Biochemist: A tyrosine stands out on one strand of our target, a STAS domain-containing protein from Streptosporangiaceae.

The target sequence is: MTLRHDSASEPDDATAADVTDAILYADRQLRLTYRPRPGAALIQLIGEVDSTNRPALAETLTRAGHDGDLLLIDLRHLCFVDAGGMRLLAQLCQAGTARVVNVPPYLRRLAELLDLPLCDGAPVVPTAAPIDAPDAG

The starting nanobody is: QVQLVESGGGLVQAGGSLRLSCTASGRSGDIFAYAWFRQAPGKEREFLATVIPKNDHLYYMDSVKGRFTISRDKGKNTVYLQMDSLKPEDTAVYYCTAKVLHGDDIQYWGQGTQVTVSS

Co-folded model of the target and the binder:
Amino acid sequence: MTLRHDSASEPDDATAADVTDAILYADRQLRLTYRPRPGAALIQLIGEVDSTNRPALAETLTRAGHDGDLLLIDLRHLCFVDAGGMRLLAQLCQAGTARVVNVPPYLRRLAELLDLPLCDGAPVVPTAAPIDAPDAG
Amino acid sequence: QVQLVESGGGLVQAGGSLRLSCTASGRSGDIFAYAWFRQAPGKEREFLATVIPKNDHLYYMDSVKGRFTISRDKGKNTVYLQMDSLKPEDTAVYYCTAKVLHGDDIQYWGQGTQVTVSS
């Protein structure tokens, strides 16, 4: 079976991903999409993160940030994340390579319970990227 | 405004190899992602693989990982799909797609190229 549409019933969400998005990773419960931005990569996490896909998520985000772009991780459509997934996001934020946006309320509550800071503040200065036009590979 | 032309399809025996090409023309400089899909008779279209030109990020679905490889010729706006260890279930029309960021995400499709794998 092909991945033709997002796995969730999200018909009224203007930012809902569809099969035409640039897919960085997909399995039966999680999809990551990519859109370029000046000096940044907007990556949507759609669906659920647990131990079955957390290693693939980590690898995918590491590769997406390899060229020095800031990762803007959009959490609007992340329906579930376990504690390991939260720690992964916090680690990327603490390293200064990622920032989260559109954090849903359940996830803010989870971050508070785990005493993990959310990194939705001001962007950090990229360590490898030039000013605004990252070098195309 | 972007046109995609696939080529390289044909008939091959199981275990064999083919290389598909997809050449982009028109306003192809704004392409931020290429992907390959296929559609077998009577089945829904299946996503196979993505490449992001900016950083050569590659992703493959499990059904083809290890057997199919995407590569690019940067100078010719051409994406390749090297298909090895072909199986009869790989028989399908293969489509190249390209996404362009220009206000709205637009995805362009080629006309497709037939791949037939005989047993």

How do they meet?

Structural biologist: Every structure and binding outcome here is a prediction, not a measurement. Numbering runs sequentially along each chain, without an antibody scheme. That tyrosine, target Y34, lies against binder F32 in CDR1 and I52 in CDR2. CDR2 also hydrogen-bonds to the target backbone at I23, L24 and A26, while CDR3 reaches target T20 and R35.

Biochemist: Does F32K with Y59V sacrifice binding strength?

Structural biologist: Yes, predicted strength falls sharply, and the nanobody cannot be placed reliably. Binder F32 normally rests on target Y34 and P36, and binder Y59 on target L24 through A26. Losing either ring could be responsible. We keep the starting design.

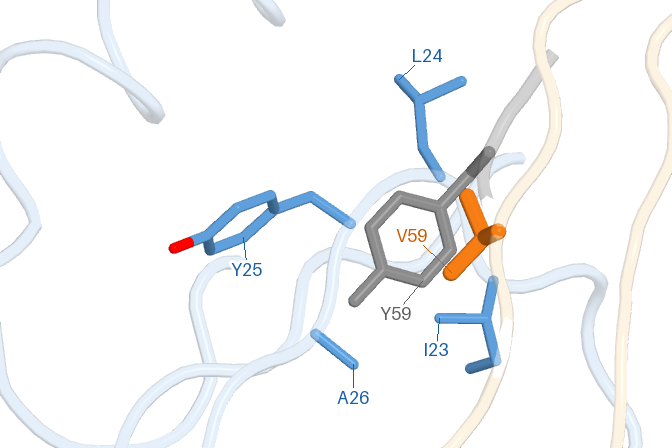
Y59V near target I23 through A26, with the old side chain gray, the new one orange and target residues blue. In every panel, a dashed line is a polar contact in that particular model; the text goes by what most predictions agree on, which may be fewer bonds.

Biochemist: What's the likely effect of F32L with K54F?

Structural biologist: Likely a large loss, with no dependable pose. Leucine is hydrophobic but lacks a flat ring for target P36, and phenylalanine cannot reproduce the lysine's salt bridge to target D69. Either may matter.

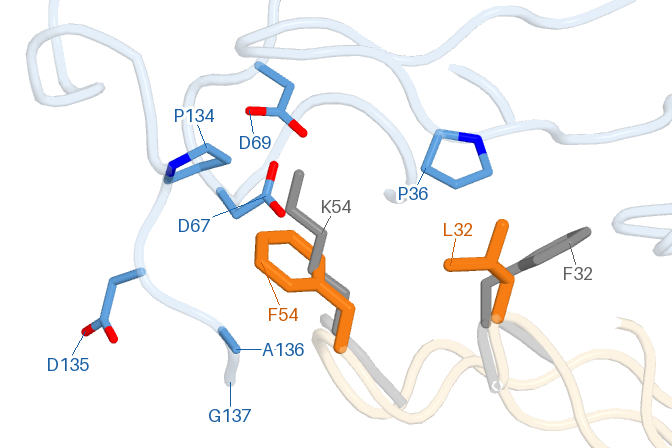
K54F and F32L overlaid on the earlier pose, near target P36, D67 and D69.

Biochemist: Does H57R with L101E reduce binding?

Structural biologist: No, predicted binding increases greatly, making this the best design so far. Binder position 57 leaves target L24 and lies along helix residues R63 and H66, perhaps thanks to arginine's reach. Binder E101 settles against target P36, which leucine only grazes. The pose shifts too, adding a hydrogen bond from binder N55 to target D67, and neither replacement earns sole credit.

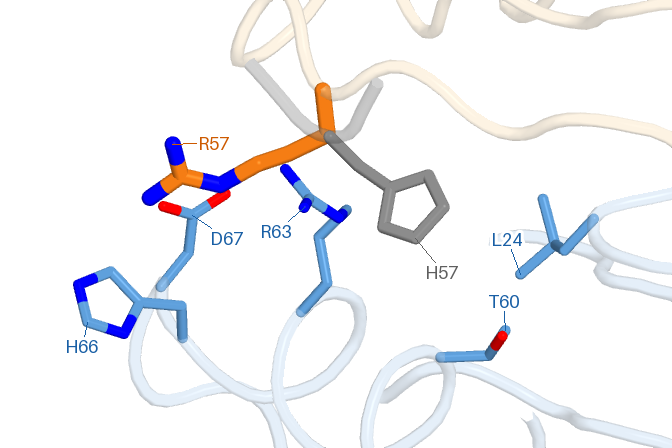
H57R near target L24, R63, H66 and D67.

Biochemist: Does K99V with Q107Y sacrifice strength?

Structural biologist: Yes, heavily in the prediction, leaving the pose uncertain. Binder K99 hydrogen-bonds to the backbone of target T20, which valine's side chain cannot do. Binder Q107 only brushes target A16, but a bulky tyrosine might fit poorly there.

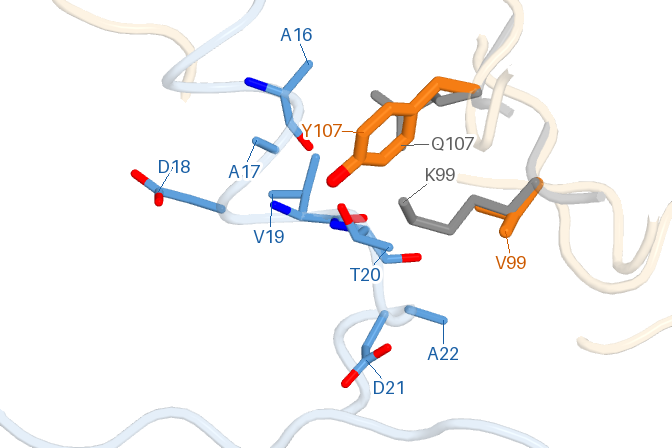
Q107Y and K99V overlaid on the earlier pose, along target A16 through A22.

Biochemist: What should we expect from F32Y with I52L?

Structural biologist: Likely a gain, and both carry forward. Binder Y32 still meets target Y34 and P36, and binder L52 still meets target Y34. Elsewhere, binder F47 gains target A26, but such similar contacts do not clearly explain the improvement.

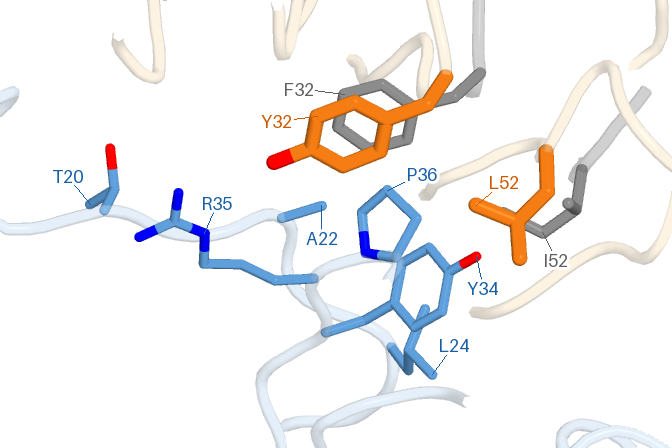
F32Y and I52L near target A22, L24, Y34 and P36.

Biochemist: Do L58T, D104Y and D105S reduce binding?

Structural biologist: No, predicted binding holds. Binder position 105 loses its salt bridge to target R35, but serine hydrogen-bonds to target T20 and D21 and removes a negative charge beside the latter. Those effects may cancel. In the shifted pose, binder T58's backbone bonds to target R63, and binder Y104 skims target R35. The best design so far stays unchanged.

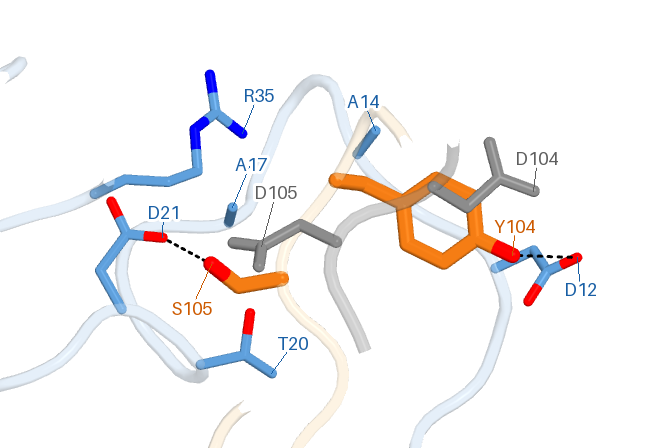
D105S and D104Y near target A17, T20, D21 and R35.

Biochemist: Does the mutant with R57L, L58P and D105Y sacrifice strength?

Structural biologist: Yes, modelled strength drops. Two salt bridges disappear, binder R57 to target D67 and binder D105 to target R35. The new contacts, including hydrogen bonds from binder Y105 to target R37 and from binder P58's backbone to target R63, apparently do not compensate.

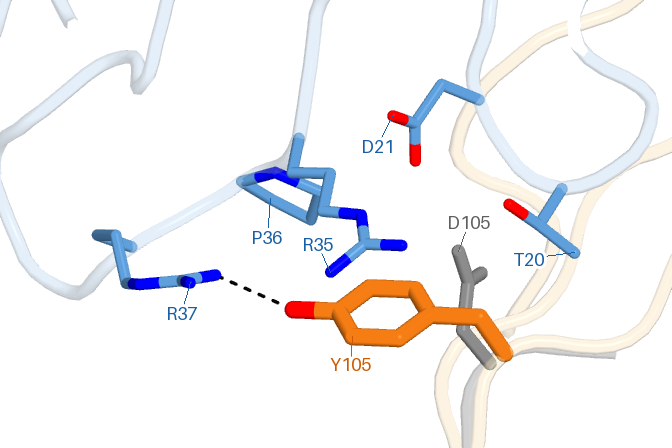
D105Y near target D21, R35 and R37.

Biochemist: What's the likely effect of Y32L, K54L and N55Q?

Structural biologist: Likely a large loss, without a trustworthy placement. This mutant removes the ring against target Y34 and the charge facing target D69, and lengthens the amide that bonds to target D67. Their effects cannot be separated.

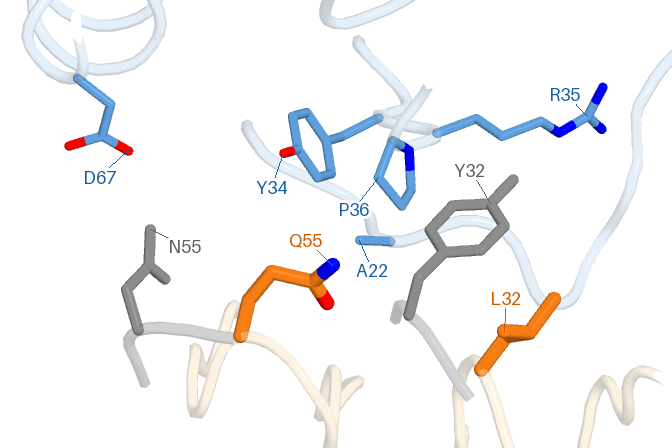
Y32L and N55Q near target Y34, P36 and D67.

Biochemist: Do Y32E, L52T and R57A reduce binding?

Structural biologist: Yes, predicted binding falls steeply, and no clear pose emerges. Two residues covering target Y34 become smaller and more polar, while alanine cannot pair with target D67. Both patches probably suffer.

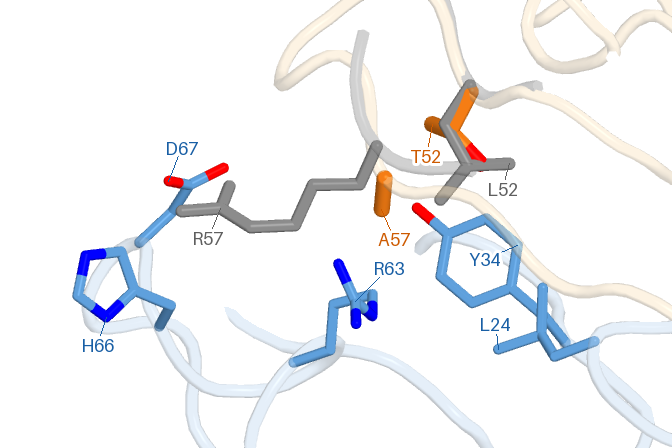
R57A and L52T overlaid on the earlier pose, near target Y34, R63, H66 and D67.

Biochemist: Do T50V, L52M and E101K cost binding strength?

Structural biologist: Yes, the computed cost is large and the arrangement unresolved. Valine lacks the hydroxyl that binder T50 offers the backbone of target I23. Methionine may fit target Y34 differently, and lysine may repel target R35.

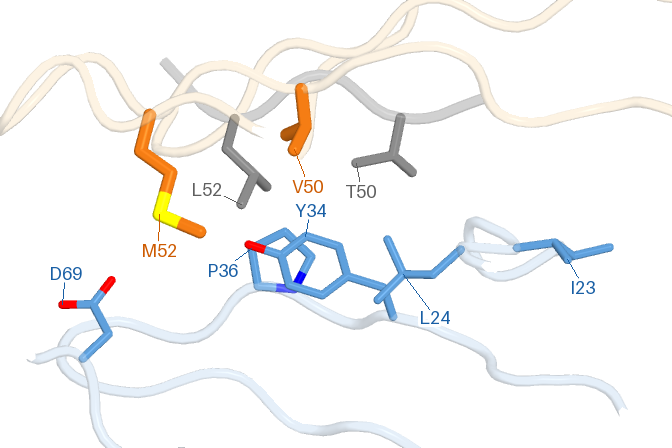
L52M and T50V near target I23, L24 and Y34.

Biochemist: What's likely with R57L, Y59E and D105E?

Structural biologist: A large predicted loss, with no reliable pose. Binder Y59 lies against target L24, T60 and R63, where burying a glutamate could be costly. Leucine also forfeits the salt bridge to target D67, while D105E keeps an acid near target D21.

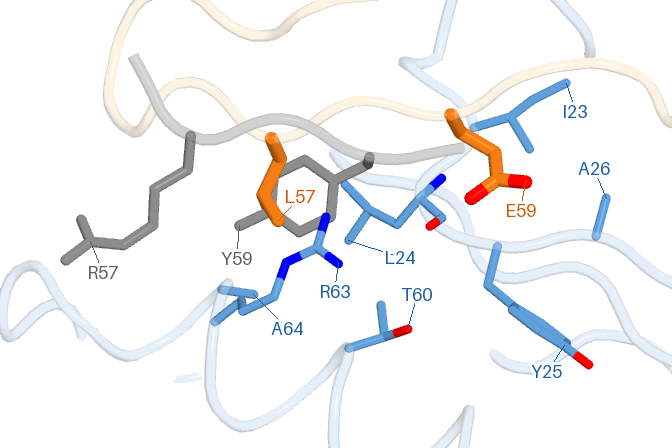
Y59E and R57L near target L24, T60 and R63.

Biochemist: Does N55R with D105Q reduce binding?

Structural biologist: Yes, the predicted reduction is large. Binder R55 forms salt bridges to target D67 and D69, but the pose shifts: binder K54 loses target D69, and binder F47 leaves target Y25 and A26. Binder Q105 hydrogen-bonds to target D21 but gives up the salt bridge to target R35. The new contacts may displace more useful ones.

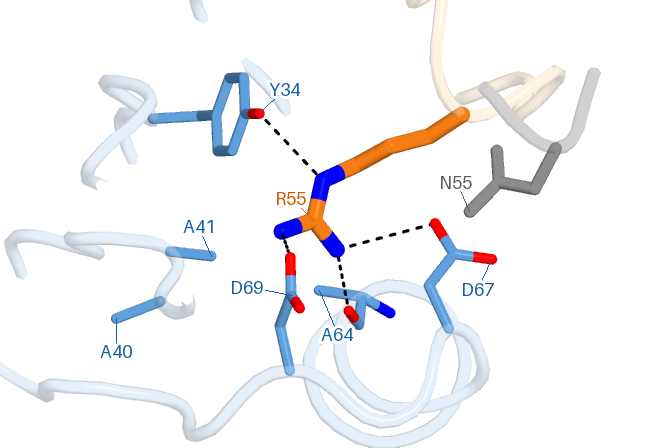
N55R near target Y34, D67 and D69.

Biochemist: Do K99N, D104Y and D105S sacrifice strength?

Structural biologist: No, predicted strength improves, and this becomes the best design so far. Binder N99 keeps the hydrogen bond to target T20's backbone, binder S105 bonds there too, and binder Y104 rests on target V19. As the pose shifts, binder Y32 bonds to the backbone of target A22 and Y34. Since D104Y and D105S give no gain alongside L58T, the shorter residue at 99 may help, though retaining binder L58 could also matter.

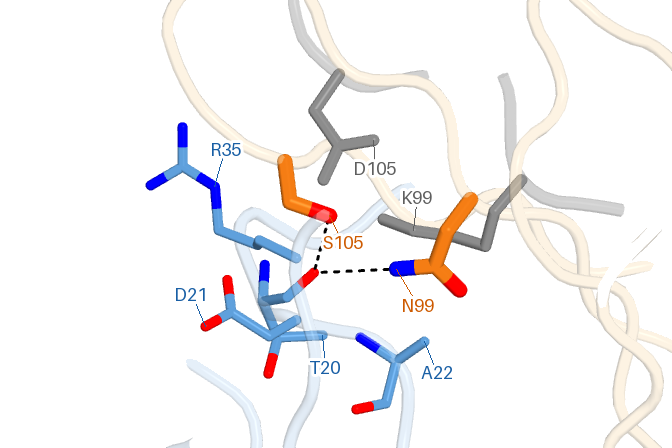
D105S and K99N near target T20, D21, A22 and R35.

Biochemist: What's the likely effect of L52D, Y59E and I106V?

Structural biologist: Likely a large loss, with the placement in doubt. Acids replace the side chains covering target Y34 and L24, plausibly spoiling hydrophobic packing. Binder I106 has only glancing contacts to lose.

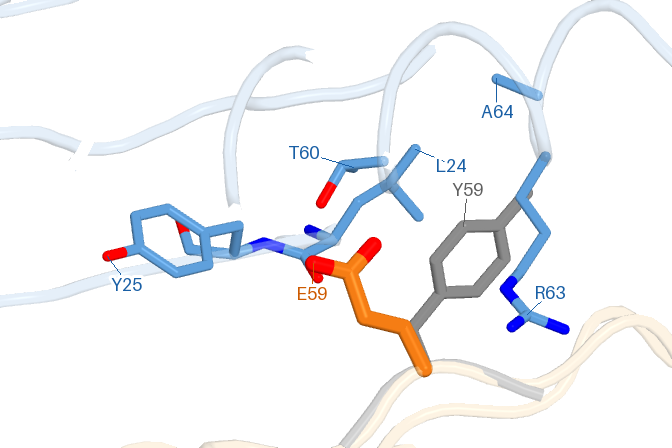
Y59E overlaid on the earlier pose, near target L24, T60, R63 and A64.

Biochemist: Does R57Q with S105N reduce binding?

Structural biologist: No, modelled binding holds, though neither replacement is kept. Binder Q57 retains target R63 but loses H66 and D67, while binder N105 still hydrogen-bonds to target T20. The salt bridge seems dispensable here, perhaps offset by a new backbone bond between binder D62 and target A26.

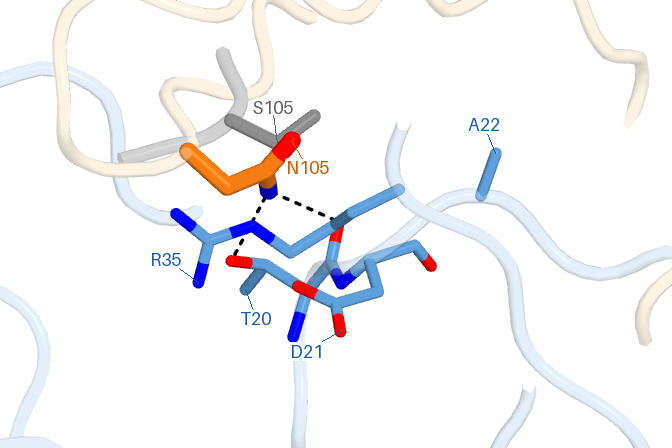
S105N near target T20, D21 and R35.

Biochemist: Does Y32R with L58R sacrifice strength?

Structural biologist: Yes, expected strength plunges, and no convincing pose remains. Arginine probably cannot match binder Y32's fit against target A22, Y34 and P36. Both replacements also bring positive charge toward target arginines, R35 and R63.

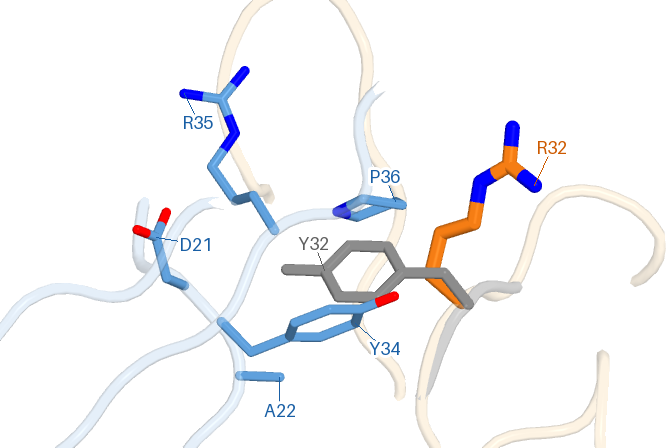
Y32R overlaid on the earlier pose, near target A22, Y34, R35 and P36.

Biochemist: Which design comes out best overall?

Structural biologist: The one carrying F32Y, I52L, H57R, K99N, L101E, D104Y and D105S. It is predicted to bind far better than the start, with a confidently modelled interface.

Its sequence is: QVQLVESGGGLVQAGGSLRLSCTASGRSGDIYAYAWFRQAPGKEREFLATVLPKNDRLYYMDSVKGRFTISRDKGKNTVYLQMDSLKPEDTAVYYCTANVEHGYSIQYWGQGTQVTVSS

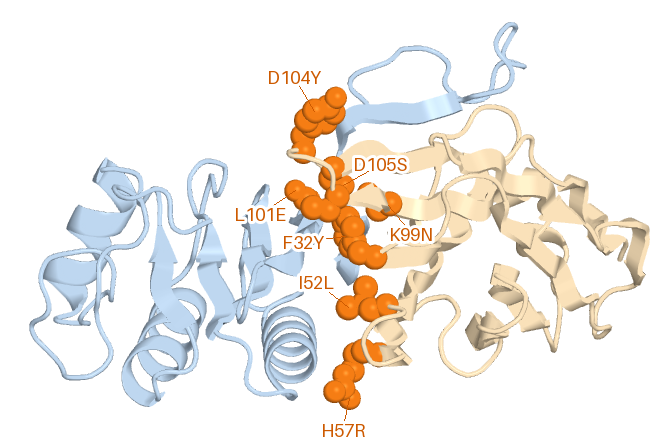
The final complex, with the target pale blue, the binder pale orange and side chains that differ from the start as orange spheres.

Biochemist: So what does this target want from a binder?

Structural biologist: The predictions favor an aromatic residue at binder position 32 and a hydrophobic one at 52, both against target Y34. Binder F37, F47 and Y59 together cover the target strand from I23 to A26, with binder T50 hydrogen-bonding to its backbone. Binder K54 and N55 suit the acidic target pair D69 and D67, and a long polar side chain at binder 57 suits the helix. In CDR3, compact neutral polar residues at 99 and 105 bond to target T20, with tyrosine at 104 against target V19 and glutamate at 101 pairing with target R35.

The predictions disfavor removing the rings at binder 32 or 59, making 52 polar, making 50, 54, 57 or 99 purely hydrophobic, or enlarging 55. Every mutant combines replacements, so each single-position preference remains an inference.